# A minibinder meets a YCII-related protein

A proline on a helix is the landmark of this site, its ring offering a small nonpolar surface beside a valine, a leucine and some acidic side chains. The target is a YCII-related domain-containing protein from Cyanophyceae, and the binder is a 64-residue helical miniprotein. All structures and effects on binding here are predicted, not measured, and may be mistaken.

Target sequence: MAWFVKLEEGIVTKARFDAVVPEHLAWLAQLERQGHRPVSGYWADRRGCNGDGAGGMLLFWADSWEEADALVRQDPLIRHGCVRWTLHAWTTVFGSPGAH

Starting binder: METEAERVARLIRAFGYDPDDPDFDREAFLADHEEAMREFGSQFLSPEEIEEEIERVRRFFEGQ

Predicted complex (target, then binder):
């Protein structure tokens, strides 16, 4: 079991991206209901970004990399081709993600 | 092009309901959709776009 981080950047028009947003939010709610403790956010500004797309990070808890990979591939933003993304197992060194 | 009925059916499924069940809990779905849009939608959408999506789905069930 570990924390996993999905980093993402939008690669489609705002209109195409926004059309998928309601399903993406449903998927996040499902992750929470299943106990994956999602913490989702996007960059508040463009500082530190090298691309033109909107970008963000999802942090979540899963039993294995294989489970985490399967879960994120069901993200509607990924299924509809709206983002490029990477997935990483994340080891905390200091602090705790997201208050519950 | 996807019809509004097809879009709403996909959305109902994404929230964990069965749109093909005539007895599915429509009020629970509407509450879940509204909550998700208002709680998390600002990451992606303006306040006006959020309220427009909520009303659009509500209006679909009202037969508008």
């Amino acid at each position: 079991m570990a924390w996993f981080v999905k980093l993402e950047e939008g690669i489609v028009t705002k209109a195409r991206f926004d059309a998928v947003v309601p399903e993406h939010l449903a998927w996040l709610a499902q992750l929470e209901r299943q106990g994956h403790r999602p913490v989702s956010g996007y960059w508040a500004d463009r500082r530190g970004c090298n691309g033109d797309g909107a970008g963000g990070m999802l942090l979540f808890w899963a039993d294995s990399w294989e489970e985490a990979d399967a879960l994120v591939r069901q993200d509607p933003l990924i299924r509809h081709g709206c983002v490029r993304w990477t997935l990483h197992a994340w080891t905390t060194v200091f602090g705790s993600p997201g208050a519950h | 092009m996807e019809t509004e009925a097809e879009r709403v059916a996909r959305l109902i499924r994404a929230f964990g309901y069965d749109p093909d069940d005539p007895d599915f809990d429509r009020e629970a779905f509407l509450a879940d959709h509204e909550e998700a849009m208002r709680e998390f939608g600002s990451q992606f959408l303006s306040p006006e776009e959020i309220e427009e999506e909520i009303e659009r789905v509500r209006r679909f069930f009202e037969g508008q």

At the outset, the binder's L11, M37 and E53 surround that proline, target P22. On binder helix 1, R10 forms a salt bridge with target E23, and F15 rests against target A26. On helix 2, F44 sits among target F17, V21, H24 and L25. Each design is made from the best so far, called the working design, and compared with it. Edits always refer to the binder.

## Helix 1 and the charged edge

What happens if L11→I, F15→Y, A36→I and E49→N are made together?

Result: The design scores below the working design. Originally L11 lies against target P22 and E23, F15 meets target A26, A36 grazes target L25, and E49 pairs with target K14 while sitting near the like charge of target D18. The edited binder cannot be placed reliably, so its new contacts are unknown and no single edit can be blamed.

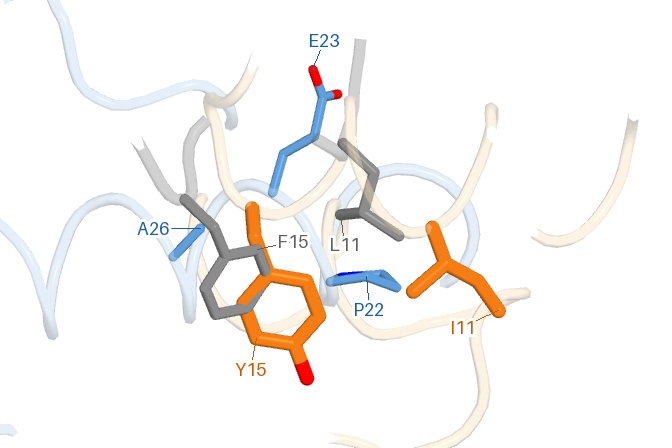
L11→I and F15→Y are overlaid on the earlier pose near target P22, E23 and A26, with old side chains gray, new ones orange and target residues blue. Only one of the repeated predictions is pictured each time, with dashes for its possible hydrogen bonds; a bond that most other predictions lack is treated as absent in the text.

## The end of helix 2 and its neighbours

How does the site respond to two arginines, F44→R and E49→R?

Result: This pair scores below the working design, and no dependable arrangement of the complex emerges. Plausibly a charged side chain suits the largely nonpolar surroundings of F44 poorly, while R49 would face the positive target K14 that E49 attracts.

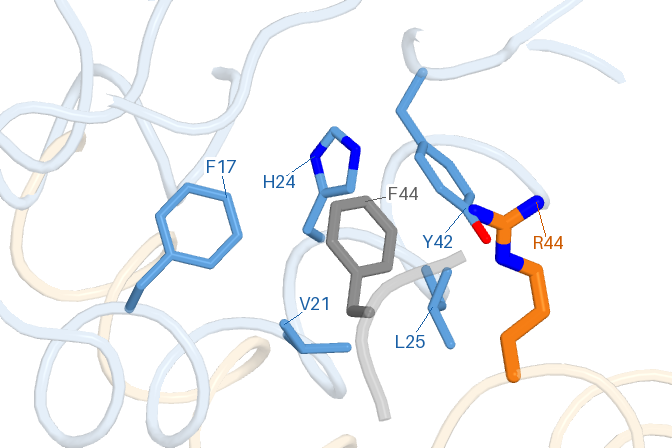
F44→R is overlaid on the earlier pose among target F17, V21, H24, L25 and Y42.

What about F44→Y, along with L11→F, E49→K and E53→N?

Result: The working design scores above this one, whose position on the target is uncertain. Tyrosine preserves the ring at 44, but the other edits alter side chains touching target P22 and reverse the charge facing target K14. We cannot judge the tyrosine separately.

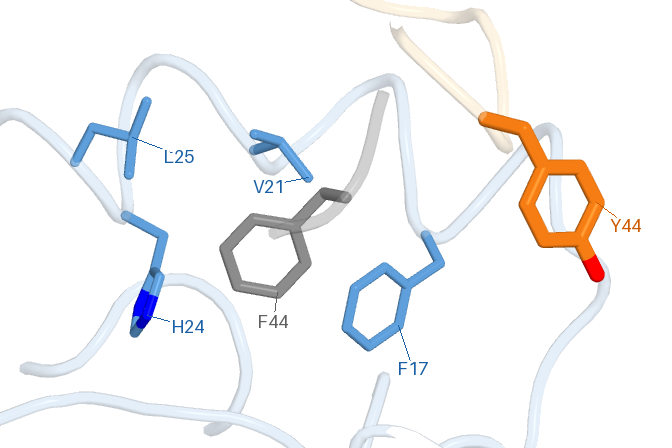
F44→Y is overlaid on the earlier pose beside target F17, V21, H24 and L25.

Suppose the edits are L11→I, A14→S, Q43→M and L45→M. Which way does the design move?

Result: It scores below the working design. Beforehand, L11 and A14 touch target E23, Q43 leans on target Y42, and L45 covers target D18 and V21. The substitutions look mild, yet together they leave no trustworthy placement from which to read a cause.

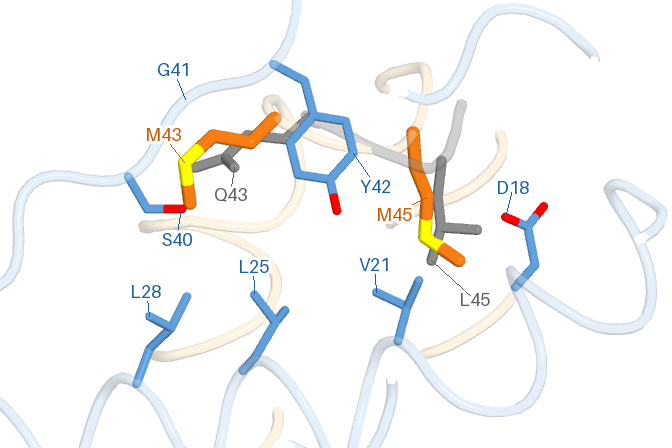
Q43→M and L45→M appear with target D18, V21, L25 and Y42.

Where do Q43→S, F44→H, L45→I and E53→G take us?

Result: These edits score below the working design, with the binder's location unresolved. Histidine is smaller and more polar than the ring it replaces, and glycine removes the side chain touching target P22 while tending to loosen a helix. Either could contribute.

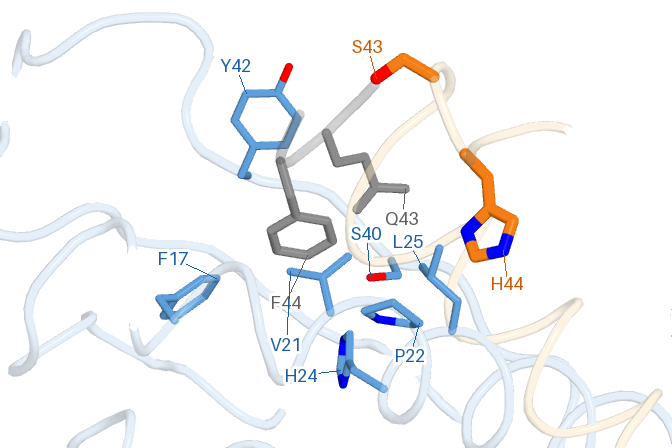
F44→H and Q43→S are overlaid on the earlier pose near target V21, H24, L25 and Y42.

What would you expect from R10→N, L11→F, M37→A and E49→Q?

Result: The combination scores below the working design and yields no convincing complex. Neutral amides cannot keep the salt bridges to target E23 and K14, and alanine lacks the reach of methionine toward target P22. These are possible costs, though none is isolated.

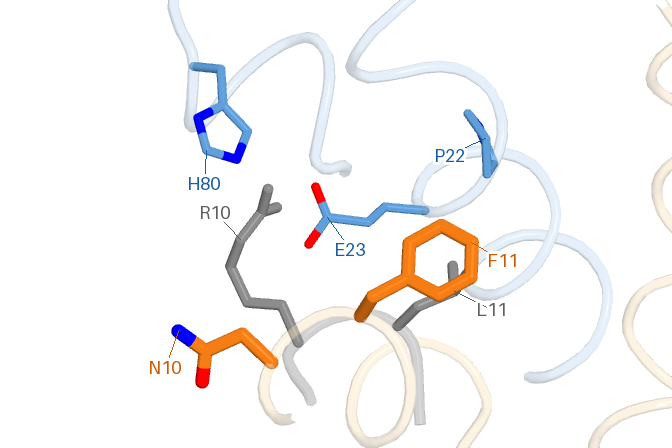
R10→N and L11→F are overlaid on the earlier pose by target P22, E23 and H80.

And Q43→I paired with E49→N?

Result: This too scores below the working design, which is still the starting sequence. Q43 had touched target Y42 and E49 had paired with target K14, but their replacements cannot be located with confidence. A branched residue less suited to the helix end, or the missing charge, might be responsible.

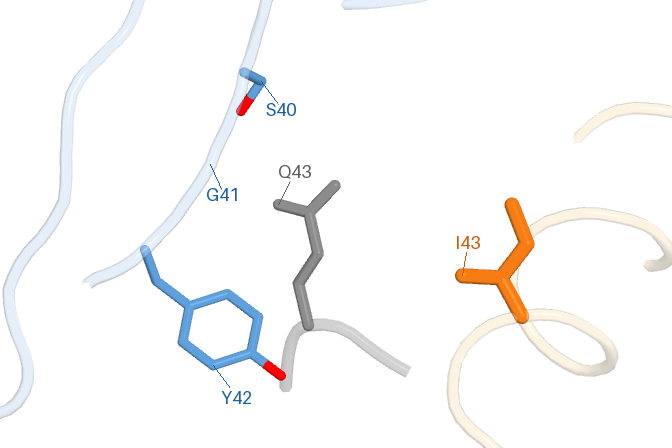
Q43→I is overlaid on the earlier pose beside target S40, G41 and Y42.

What does L45→F do by itself, in the loop after helix 2?

Result: It scores above the working design and is carried forward. Like leucine, phenylalanine lies against target D18 and V21, and its broader face may cover them better. The interface also shifts: binder A36 and F40 now meet target L25 and A29 respectively, and binder E39 approaches the like charge of target E32.

Meanwhile, binder S42 loses its backbone hydrogen bond to target Y42, binder Q43 leaves that ring, and the salt bridge from E49 to target K14 opens. A design can evidently improve without that bridge.

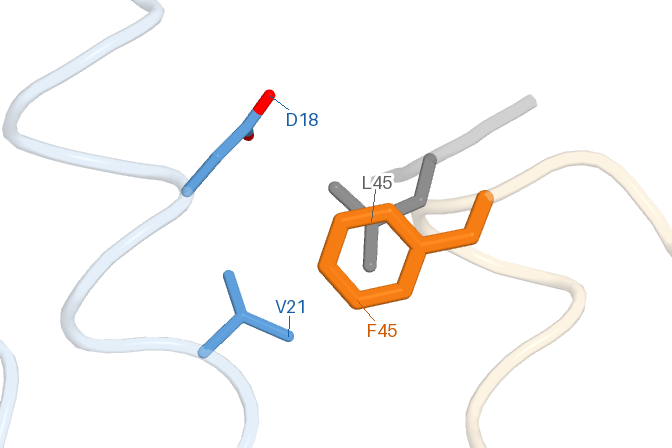
L45→F is shown against target D18 and V21.

## Along the binder's helices

With F45 in place, what follows from D32→P in helix 2?

Result: The edit scores below the working design. Aspartate only brushes target R33, yet the proline variant has no reliable docking position. Proline lacks the backbone NH that helical hydrogen bonding uses, so the cost may lie in the binder's own shape.

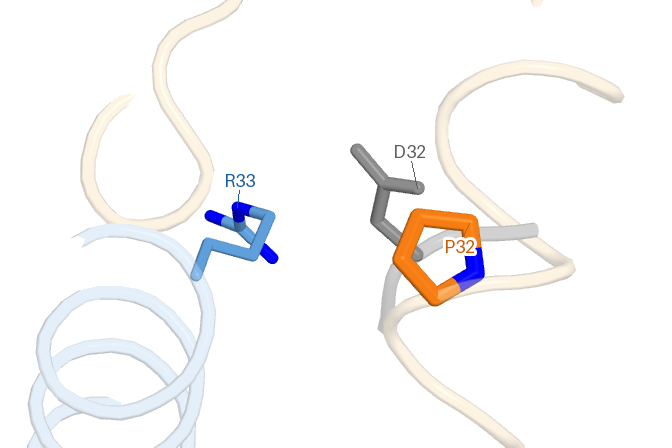
D32→P is shown near target R33.

How do Q43→W and E53→P fare?

Result: They score below the working design, leaving the new contacts undetermined. Before the edits, Q43 hydrogen-bonds to the backbone of target S40, and E53 touches target P22. A bulky tryptophan might not fit, and proline might distort helix 3.

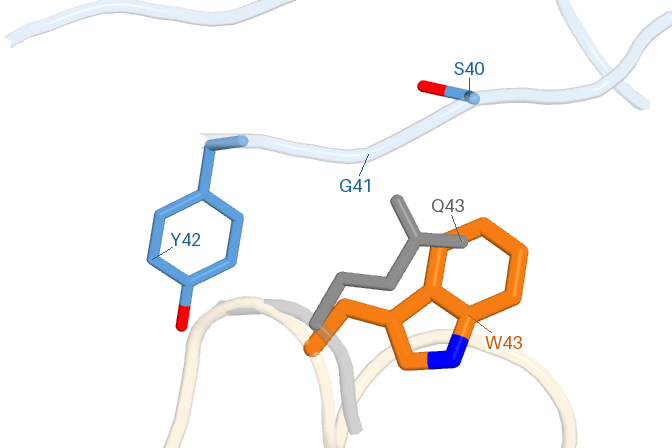
Q43→W appears beside target S40, G41 and Y42.

What if two rings each gain a hydroxyl, through F15→Y and F44→Y?

Result: The design scores above the working design, and both tyrosines are kept. Y15 preserves the contact with target A26 and the backbone hydrogen bond to target Q30. Y44 stays among target F17, V21, H24 and L25 and adds a hydrogen bond to H24, though it leaves target Y42. Binder Q43 returns to that ring from target S40, and binder L11 loses touch with target E23.

A ring that keeps nonpolar contact while finding a partner for its hydroxyl is an appealing explanation, but the two edits share the credit.

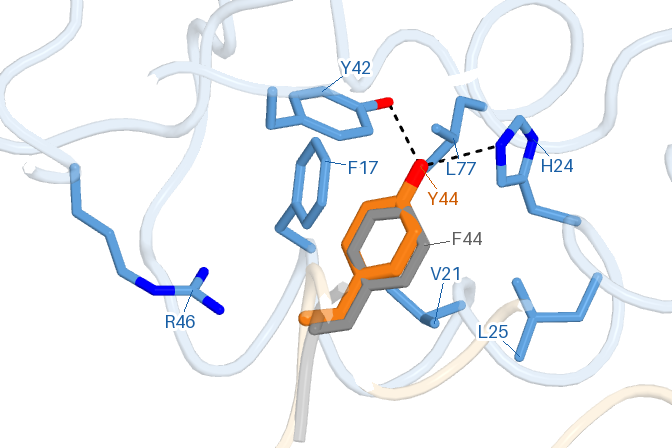
F44→Y is shown among target F17, V21, H24, L25 and Y42.

## Facing the target helix, from P22 to R33

Now consider L11→Y. What does a tyrosine do here?

Result: It scores far below the working design. Leucine touches target P22, whereas tyrosine also reaches target E23 and hydrogen-bonds to the backbone of target A19. Binder R10 and A14 gain contacts too. However, binder Y15 loses its bond to target Q30, binder D32 its salt bridge to target R33, and binder E53 its contact with target P22. The larger ring seems to gain local contacts by displacing others.

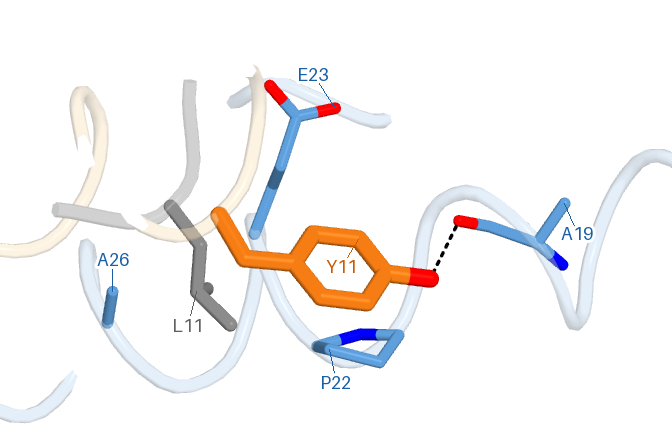
L11→Y appears with target A19, P22, E23 and A26.

What comes of E53→F alone, on helix 3?

Result: This design scores below the working design. Both side chains lie against target P22, and binder L11 regains target E23. Aromatic rings often pair well with proline, so the contacts do not explain the drop.

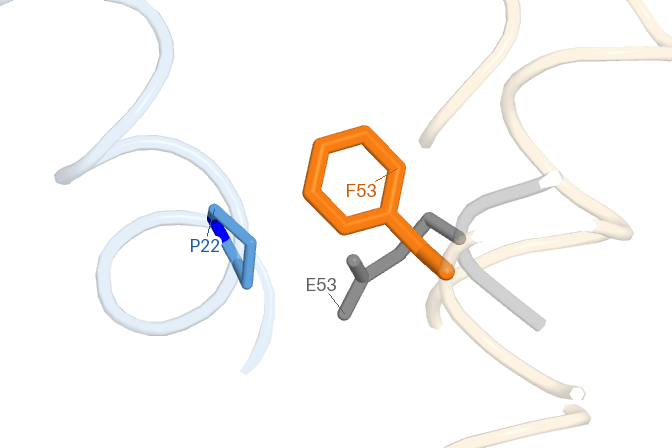
E53→F is shown next to target P22.

What is the effect of A36→G, which removes a methyl group from helix 2?

Result: It scores about level with the working design, which keeps its alanine. Contact with target L25 dwindles to a graze, while binder F45 picks up target P22, perhaps in compensation.

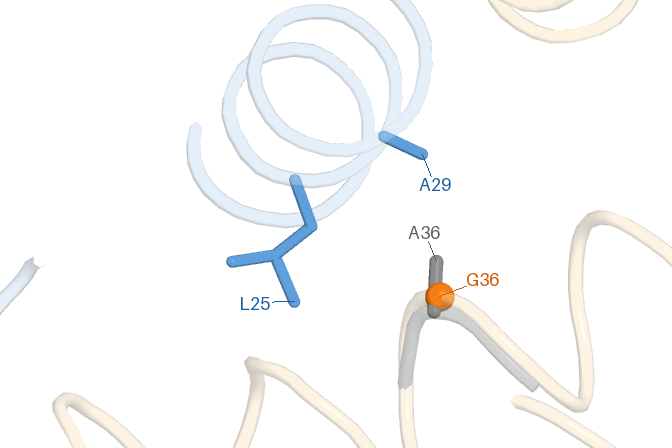
A36→G appears near target L25 and A29.

How does a flexible chain compare with a ring in Y15→M?

Result: Methionine scores far below the working design. It retains the contact with target A26 and the backbone bond to target Q30, and adds a backbone bond to target R33, while binder M37 reaches target L25. Nothing in those contacts accounts for so large a fall, though the ring may supply shape or rigidity that methionine lacks.

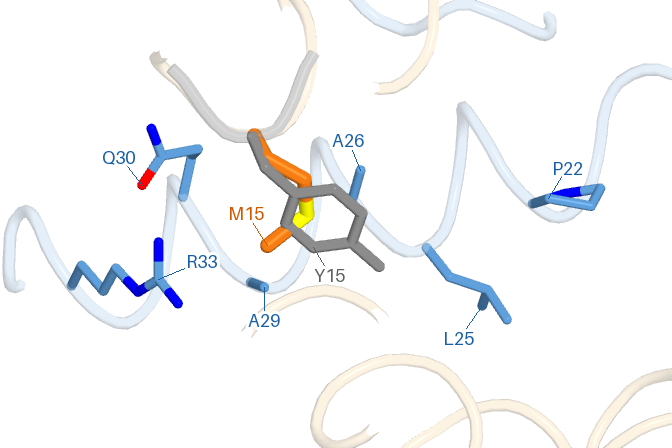
Y15→M is shown with target A26, A29, Q30 and R33.

What do you predict for D32→E, A36→T, E39→R and E53→F together?

Result: The design scores far above the working design, and all four edits are carried forward. Binder E32 maintains the salt bridge to target R33, T36 stays against target L25, and F53 against target P22. R39 has no lasting partner, but the edit removes a negative charge that sat near target E32. On helix 1, R10 gains target H80, and L11 and A14 gain target E23. Binder L11 leaves target P22, binder F40 leaves target A29, and binder Y15 gives up its bond to target Q30.

Relief of charge repulsion is a reasonable guess, but no design tests it alone. Notice that E53→F, unfavourable by itself, belongs to this set: either its effect depends on context or the other edits outweigh it.

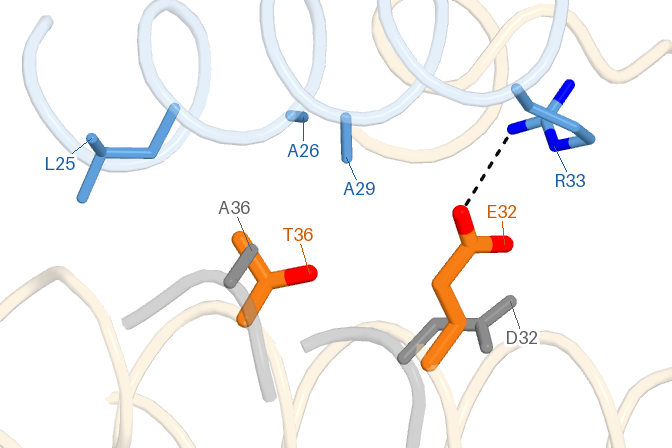
A36→T and D32→E appear with target L25, A26, A29 and R33.

Back on helix 1, what difference does A14→S make?

Result: Serine scores below the working design. It still touches target E23, but lacks the hydrogen bonds that alanine's backbone makes to the backbone of target W27 and to target Q30. The hydroxyl may disturb a close approach between the chains.

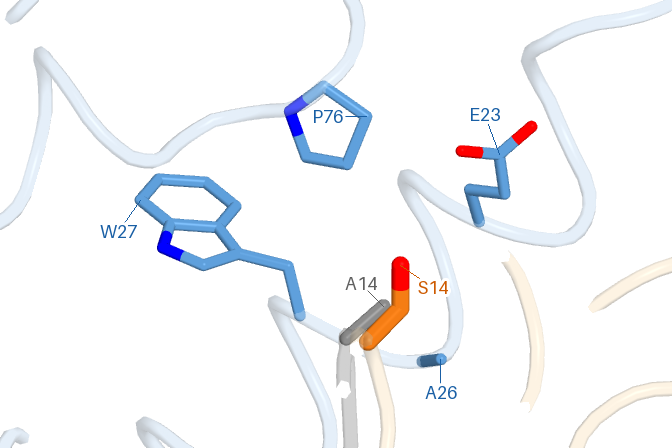
A14→S is shown among target E23, A26, W27 and P76.

## The patch by target V21, L25 and Y42

What happens with Y44→T, which keeps a hydroxyl on a smaller side chain?

Result: It scores far below the working design. Tyrosine at this stage lies against target V21, L25 and Y42, whereas the threonine variant cannot be placed with any assurance. Threonine is probably too short to span that surface.

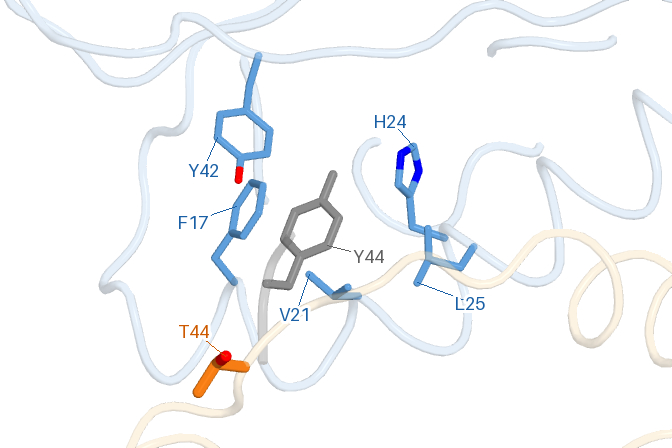
Y44→T is overlaid on the earlier pose among target F17, V21, H24, L25 and Y42.

## The whole interface

The best design overall carries F15→Y, D32→E, A36→T, E39→R, F44→Y, L45→F and E53→F. It scores far above the starting binder, and its interface is predicted with confidence.

Final binder: METEAERVARLIRAYGYDPDDPDFDREAFLAEHEETMRRFGSQYFSPEEIEEFIERVRRFFEGQ

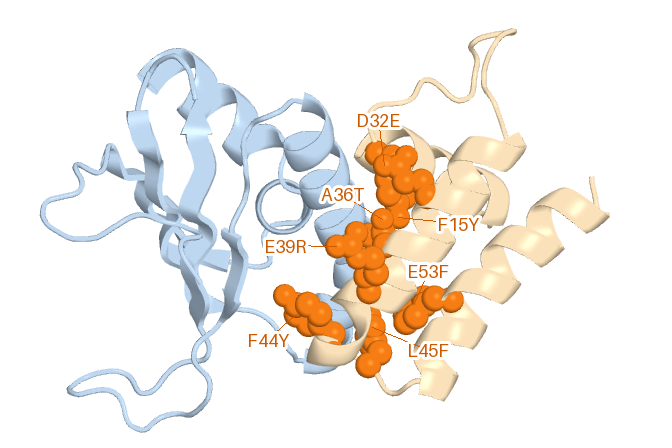
The final complex shows the target in pale blue and the binder in pale orange, with side chains that differ from the start as orange spheres.

So what does this target want? The predictions favor aromatic residues at binder positions 44 and 45, with tyrosine against target V21, L25 and Y42, and phenylalanine over target D18, V21 and P22. The hydrogen bond from Y44 to target H24 is absent from the final model, suggesting that the ring is the more durable feature. They also favor a ring at 15, beside target A26 and A29, with alanine at 14 and leucine at 11 next to target E23.

Around these, binder M37 and F53 cover target P22, and binder T36 and F40 cover target L25, although their individual benefits are unproven. The favored design also matches charges, with binder R10 opposite target E23, binder E32 opposite target R33, and no acid at binder position 39.

The predictions argue against proline in the binder's helices, tyrosine at 11, serine at 14, and giving up the ring at 15 or 44. They also caution against judging an edit by its new contacts alone, since a side chain can gain partners while the design as a whole scores lower.